# Fitting a minibinder to the helical face of a nematode phospholipase A2

This site on phospholipase A(2) from Bursaphelenchus posed a problem of mixed chemistry. Its largely helical surface put aromatic and aliphatic side chains, which favor burial, beside charged and polar groups, which are costly to take out of water without a partner. A 64-residue minibinder had to accommodate both.

Target sequence: MQVSTLLLLVILIYESYGQIIQNGLLSPNDATFQDPNQWSCGSDPTNSVWAGRAIAYACEPALTNVNNCCRSHDDCYRQQTGRAACDDTFCNCMKTSMSVCKSLKSLLIMNAFCDIVRTQGGLSYIQG

Starting binder: MNFPSLSDEEAKRQAFDAYKRGMSPAFAAKIIAALRLSDDQDLEVYLRRFREILEYVEEKKRKQ

Structure prediction before any mutation:
């Protein structure tokens, strides 16, 4: 009994510590961007890695917030409540998240992300 | 990767590889042109690189 209780406590502490690290900071590398449990931007492994590289290089402080924008956008598409509204919310989320860097590079990357969902999100939206 | 130091040839190759793996030519060209931008470069440099990369990807797409 005591051994099983200690093992359970160690496992719970370990899992909590791992979750805190995952939720608090993203490591800006290709392994993170290939892991769908950590990185939600993109529709396939190549898209996801390039999306991650783009944000990490252009505005690393925005990584976590951009990831949240992408996760919320995915959820919005799943709800099927209106593609244009989902995309507008995403574009505003991206603008807010990327504004911390105040550079031409970050502005161009933000615009590229917004453009891609508005021009090429149709199939993803239909498939929900 | 140090994106500002990519050569024109490597940037074009990277963009075409991204297209082959599912990115649109325009998105691949926009991302790579933006990532190559140094702090002392401006919108004119970006637009020139975007155009050159996009033209390369579209031409190679027609030949595949």

All structures and binding effects here were computed, and however reasonable they look, none was measured. Each mutant was compared with its parent, the best design up to that point. Substitutions always refer to the binder.

## 1. Q14->F + F27->V

Q14->F + F27->V gave a predicted loss. Binder F27, in helix 2, had covered target A112, F113 and I116, whereas valine reached only D115 and I116. Position 14, in helix 1, left target W50 for I11.

The pose shifted, and binder F3, P4 and R21 lost contacts with target W50, Y57 and T46, respectively. Shrinking the ring at 27 may have loosened the fit, though either substitution could have moved the binder.

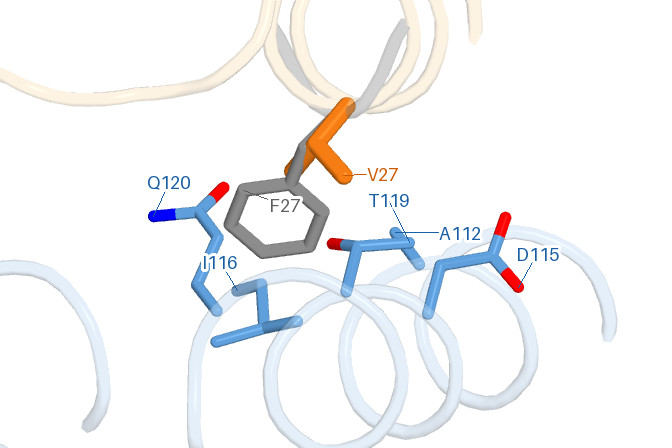
F27->V near target A112, D115 and I116, with the old binder laid onto the new pose; the old side chain is gray, the new one orange and target residues blue. The close-ups each come from a single predicted structure, whose polar contacts are dashed; only those that persist from model to model count as bonds in the text.

## 2. A34->D + L43->M

Computed binding went down sharply with A34->D + L43->M, and no reliable pose emerged. Binder A34, in helix 2, had sat against target L108 and I109, while L43, in helix 3, only grazed L104 and L108. A carboxylate would be expensive to bury among such hydrocarbon side chains, making aspartate the likelier, though unproven, cause.

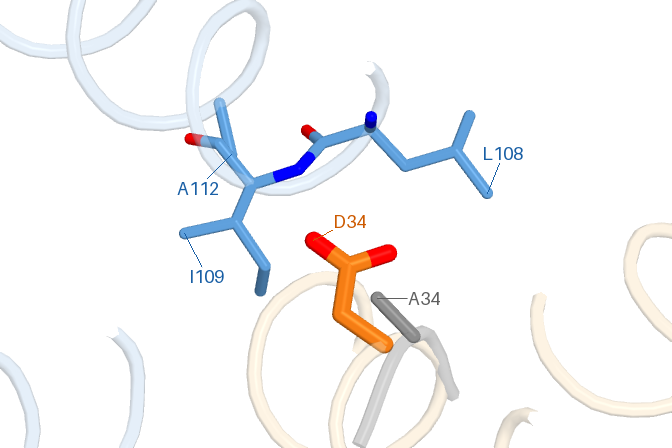
A34->D laid onto the parent's pose, beside target L108, I109 and A112.

## 3. R21->K + A26->R

R21->K + A26->R produced a large predicted gain. Lysine at 21, in helix 1, rested on target T46 just as arginine had. In helix 2, A26 had lacked a steady partner, but R26 formed a salt bridge with target D115, which binder K30 already engaged.

The added charge pair was the most plausible explanation, although the substitutions were not separated. Both were carried into the new parent.

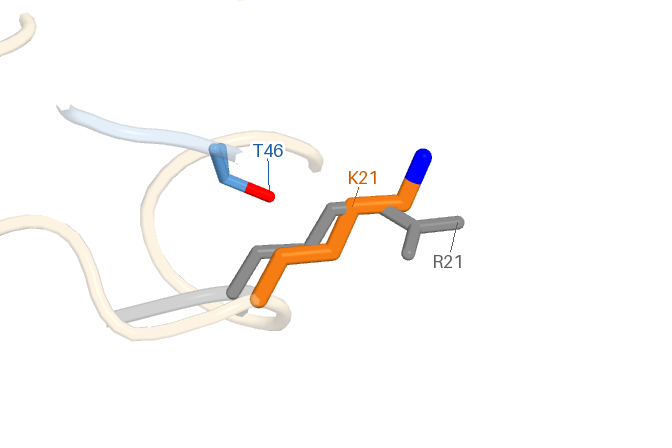
R21->K beside target T46.

## 4. F3->Y + K30->H

The calculation strongly disfavored F3->Y + K30->H. Tyrosine at 3, in the N-terminal loop, kept phenylalanine's contacts with target W50 and Y57. In helix 2, H30 still touched target A112 and hydrogen-bonded to D115, but lacked lysine's salt bridge to D115 and hydrogen bond to N111. A shorter, mostly neutral side chain probably suited that acid less well.

Elsewhere, binder R26 gained target I116, F27 traded A112 for A51, P4 lost Y57 and I31 lost F113, so the cost could not be assigned to one interaction.

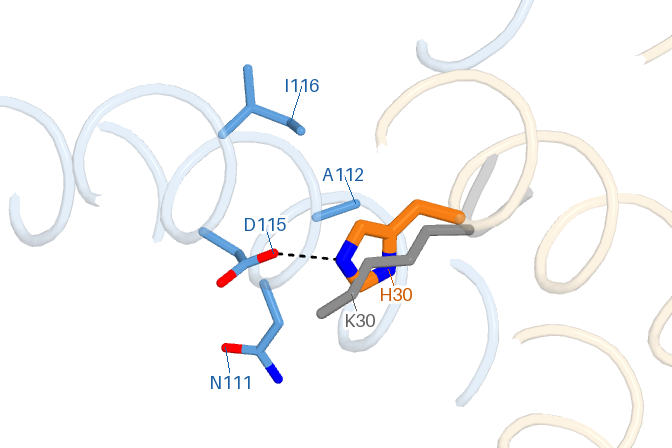
K30->H among target N111, A112, D115 and I116.

## 5. R26->N + Y46->M

For R26->N + Y46->M, the predicted effect was strongly negative, and the binder could not be placed with confidence. In the parent, R26 had paired with target D115, and Y46, in helix 3, had leaned on target L108. Asparagine offered neither arginine's charge nor its reach, and methionine lacked tyrosine's flat ring. Either could have mattered.

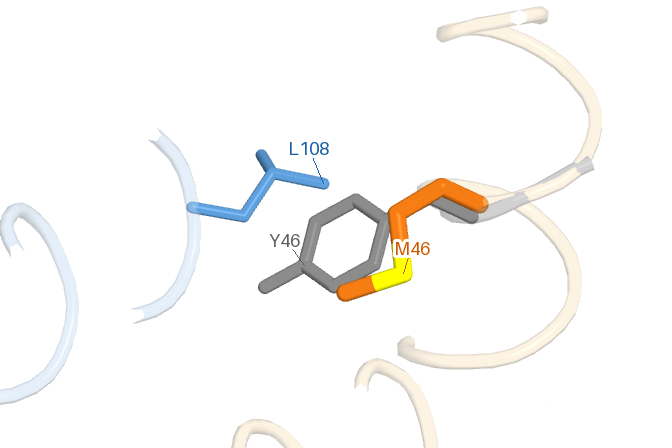
Y46->M laid onto the parent's pose, next to target L108.

## 6. I31->Y + Y46->P

I31->Y + Y46->P brought a large predicted loss and left the pose uncertain. Binder I31, in helix 2, had fitted against target A54 and F113, where tyrosine may have been too bulky. Proline at 46 removed the ring that had met target L108 and, lacking a backbone NH, may also have disturbed helix 3.

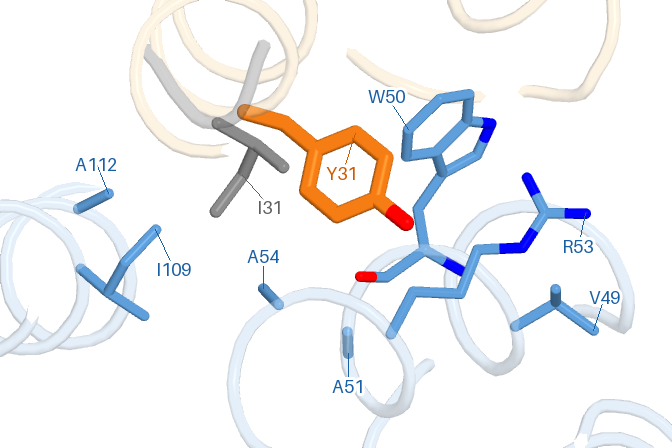
I31->Y laid onto the parent's pose, with target W50, A54 and I109 among its neighbors.

## 7. Q14->L + D42->F

Q14->L + D42->F was predicted to weaken binding greatly, with no dependable model of the complex. In this parent, Q14 only brushed target W50, and the loop residue D42 only brushed target L104. Both became more hydrophobic, but those marginal contacts did not explain so large an effect.

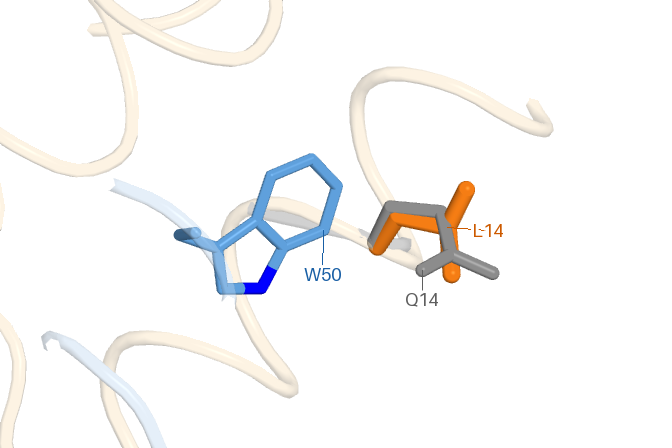
Q14->L laid onto the parent's pose, near target W50.

## 8. R26->Y

Computed binding went down with R26->Y alone. Arginine's salt bridge to target D115 gave way to a glancing contact from tyrosine. This isolated position 26 and suggested that its value lay in presenting a positive charge, which a large neutral side chain could not replace.

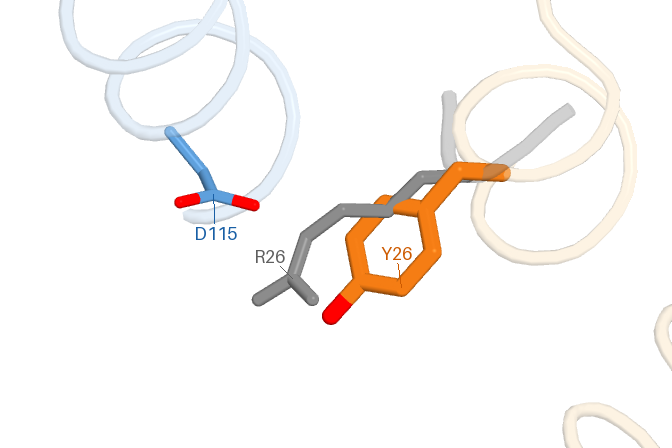
R26->Y opposite target D115.

## 9. D42->G

D42->G left predicted binding essentially unchanged, and the parent was retained. Aspartate and glycine both sat at the fringe of target L104. Since removing the side chain made little difference, this loop aspartate apparently contributed little to the interface.

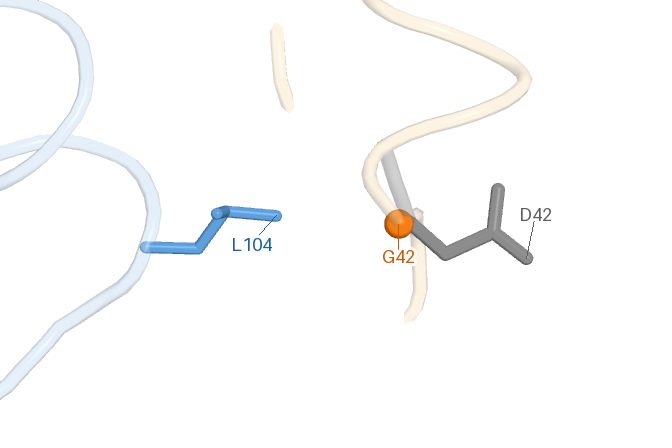
D42->G near target L104.

## 10. F3->I + I32->M

The predicted effect of F3->I + I32->M was strongly negative. Binder F3 had spanned target W50 and Y57, but isoleucine reached only W50. Methionine at 32, in helix 2, preserved the contact with W50, while binder L37 lost its backbone hydrogen bond to target K105. Reduced coverage of the aromatic patch was a reasonable suspect, without clearing M32.

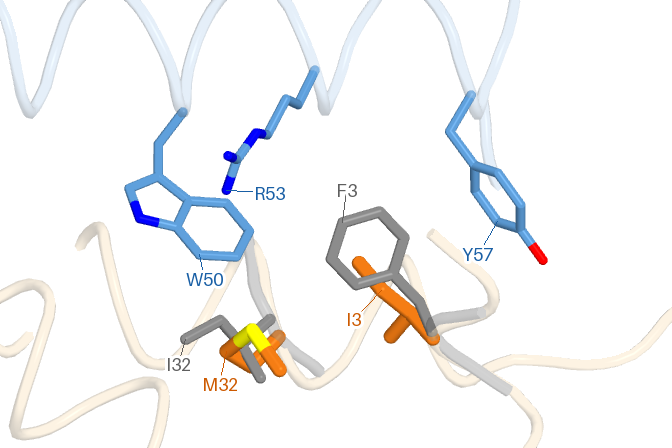
F3->I + I32->M beside target W50, R53 and Y57.

## 11. I31->N + I32->V

I31->N + I32->V was heavily disfavored by the calculation, which found no convincing pose. These helix 2 neighbors had covered target A54 and F113 (from 31) and W50 (from 32). Asparagine put a polar amide into a nonpolar setting, and valine shortened the adjacent side chain. Together they probably undermined the hydrophobic center of the interface.

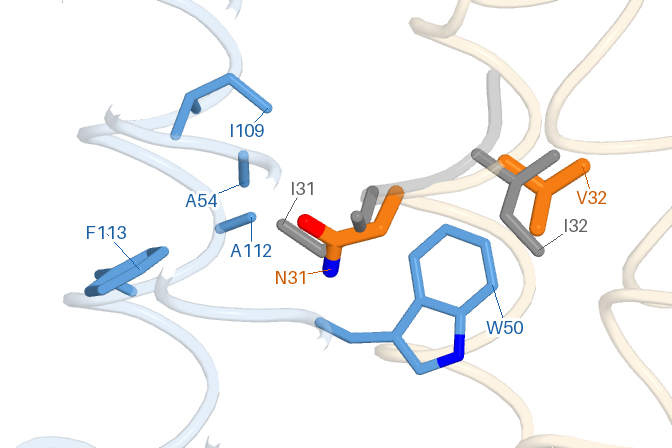
I31->N + I32->V laid onto the parent's pose, facing target W50, A54 and F113.

## 12. A18->M

A18->M was predicted to strengthen binding. Alanine, in helix 1, had scarcely reached target T46 and W50, whereas methionine lay against W50. Binder Q14 also settled onto that tryptophan, although I31 lost target F113.

The longer, flexible side chain likely filled spare room beside the indole ring. M18 joined K21 and R26 in the new parent.

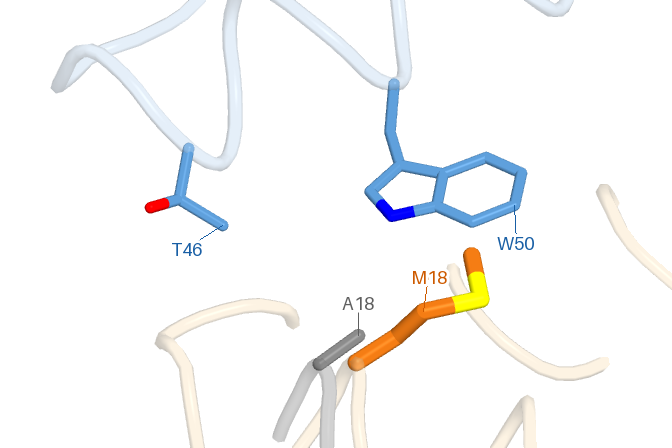
A18->M next to target T46 and W50.

## 13. F3->V + S24->P

A predicted loss followed F3->V + S24->P. Valine at 3 held target W50 but not Y57. Binder S24, in the loop before helix 2, had hydrogen-bonded to target Q120, and proline replaced that bond with packing against I116 and Q120. Each substitution gave something up, and their shares remained unresolved.

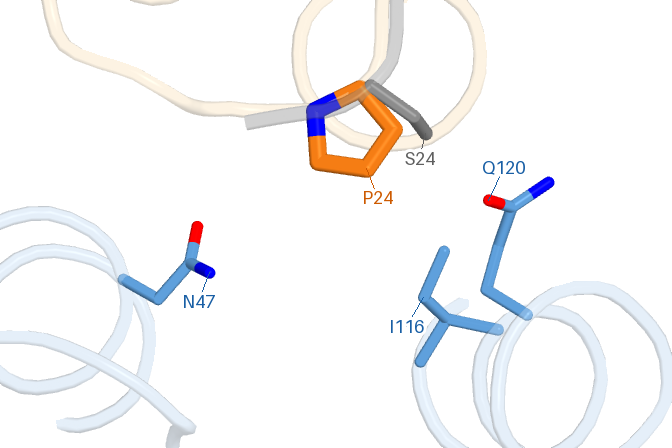
S24->P near target N47, I116 and Q120.

## 14. K30->M + Q41->L

K30->M + Q41->L was predicted to weaken binding. Methionine lay against target A112 and D115 but could supply neither lysine's salt bridge to D115 nor its hydrogen bond to N111. Loop position 41 stayed marginal to target L104, and binder K21 gained a backbone hydrogen bond to target T46.

As with histidine, the result was consistent with position 30 needing its charged tip, though both tests included another substitution.

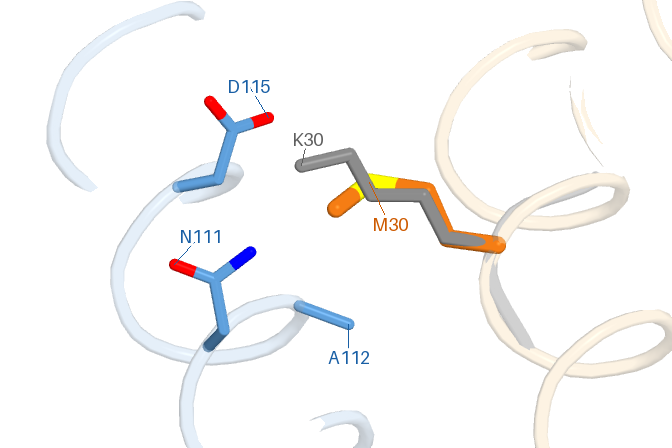
K30->M beside target N111, A112 and D115.

## 15. F3->M

With F3->M alone, computed binding fell steeply. Phenylalanine had contacted both target W50 and Y57, while methionine lost W50 and only skimmed Y57. Hydrophobicity alone seemed insufficient, and a rigid ring probably fitted these aromatics better. Tyrosine had preserved both contacts, but its pairing with H30 left its own effect unknown.

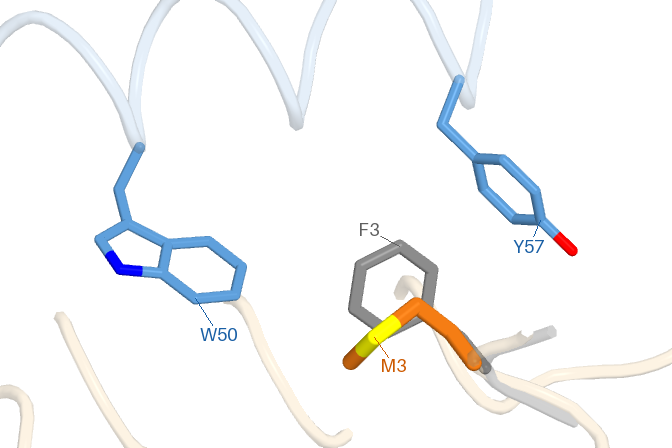
F3->M with target W50 and Y57.

## 16. A34->I

The calculation disfavored A34->I. In this parent, alanine touched target I109, and isoleucine extended that to K105 and L108. However, binder K30 lost its hydrogen bond to target N111, and L35 lost its contact with target I109. The branched side chain may have wedged the helices apart, gaining local contact at its neighbors' expense.

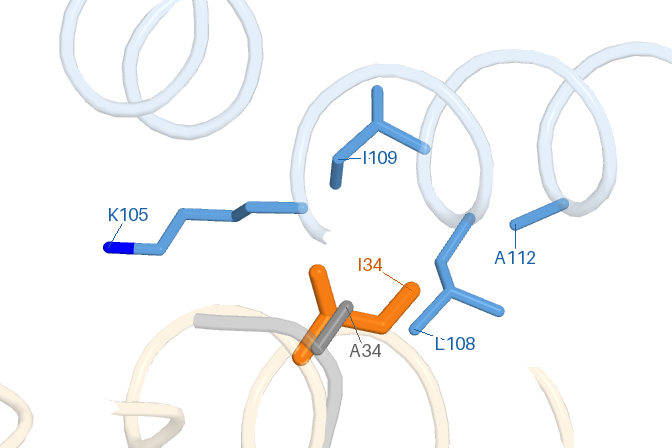
A34->I against target K105, L108, I109 and A112.

## 17. P4->E + I31->L

P4->E + I31->L had a positive predicted effect. Proline, in the N-terminal loop, had hardly touched target Y57, whereas glutamate formed a salt bridge with target K105. Position 31 stayed aliphatic but switched from target A54 to W50.

Binder N2 and the F3 backbone gained hydrogen bonds to target Y57, and K21 gained a backbone hydrogen bond to T46. Charge pairing, a freer loop and leucine's shape could each have helped. Both substitutions passed into the new parent.

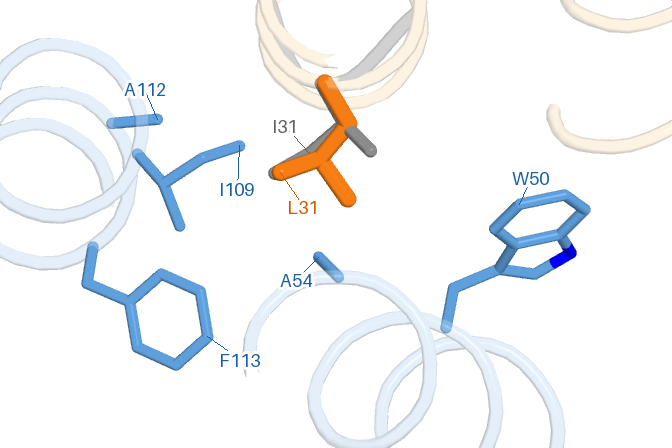
I31->L among target W50, A54, I109 and F113.

## 18. R26->Q + L35->I

Computed binding declined with R26->Q + L35->I. Glutamine lost the salt bridge to target D115 and only approached Q120. Isoleucine at 35, in helix 2, kept target A54 and Y57 but lost leucine's contact with I109 and backbone hydrogen bond to K105. Losing the charge echoed R26->Y, and branching nearer the backbone at 35 may have added to the cost.

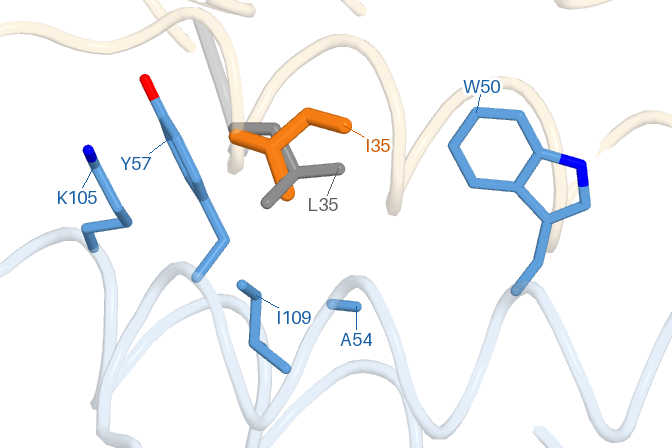
L35->I near target A54, Y57, K105 and I109.

## What the predictions favored

The best design was mutant 17, carrying P4->E + A18->M + R21->K + A26->R + I31->L. It showed a large predicted gain over the start, with a confidently modelled interface.

Final binder: MNFESLSDEEAKRQAFDMYKKGMSPRFAAKLIAALRLSDDQDLEVYLRRFREILEYVEEKKRKQ

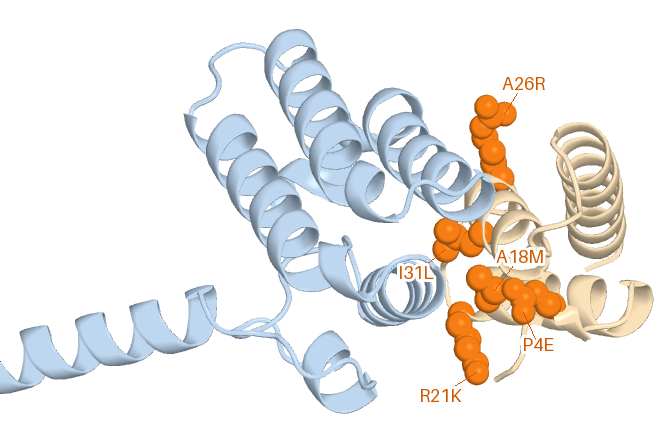
The whole final complex, with the target pale blue, the binder pale orange and side chains that differ from the start as orange spheres.

The predictions favored nonpolar coverage of target W50, supplied by binder F3, M18, M23, L31 and I32, with F3 also reaching Y57. Single substitutions supported phenylalanine over methionine at 3, methionine over alanine at 18, and alanine over isoleucine at 34. Binder F27 covered target A112, F113 and I116, L35 covered A54, Y57 and I109, and L37 and Y46 met L104 and L108, although none of these was tested alone.

Around that center, the calculation favored complementary charges: long, basic side chains at binder 26 and 30 for target D115 and, less certainly, an acid at 4 for target K105. The changes to avoid, on these predictions, were removing those positive charges, replacing the ring at 3 or adding bulk at 34. Paired substitutions also cautioned against polar residues at 31 or 34 and against losing the rings at 27 and 46.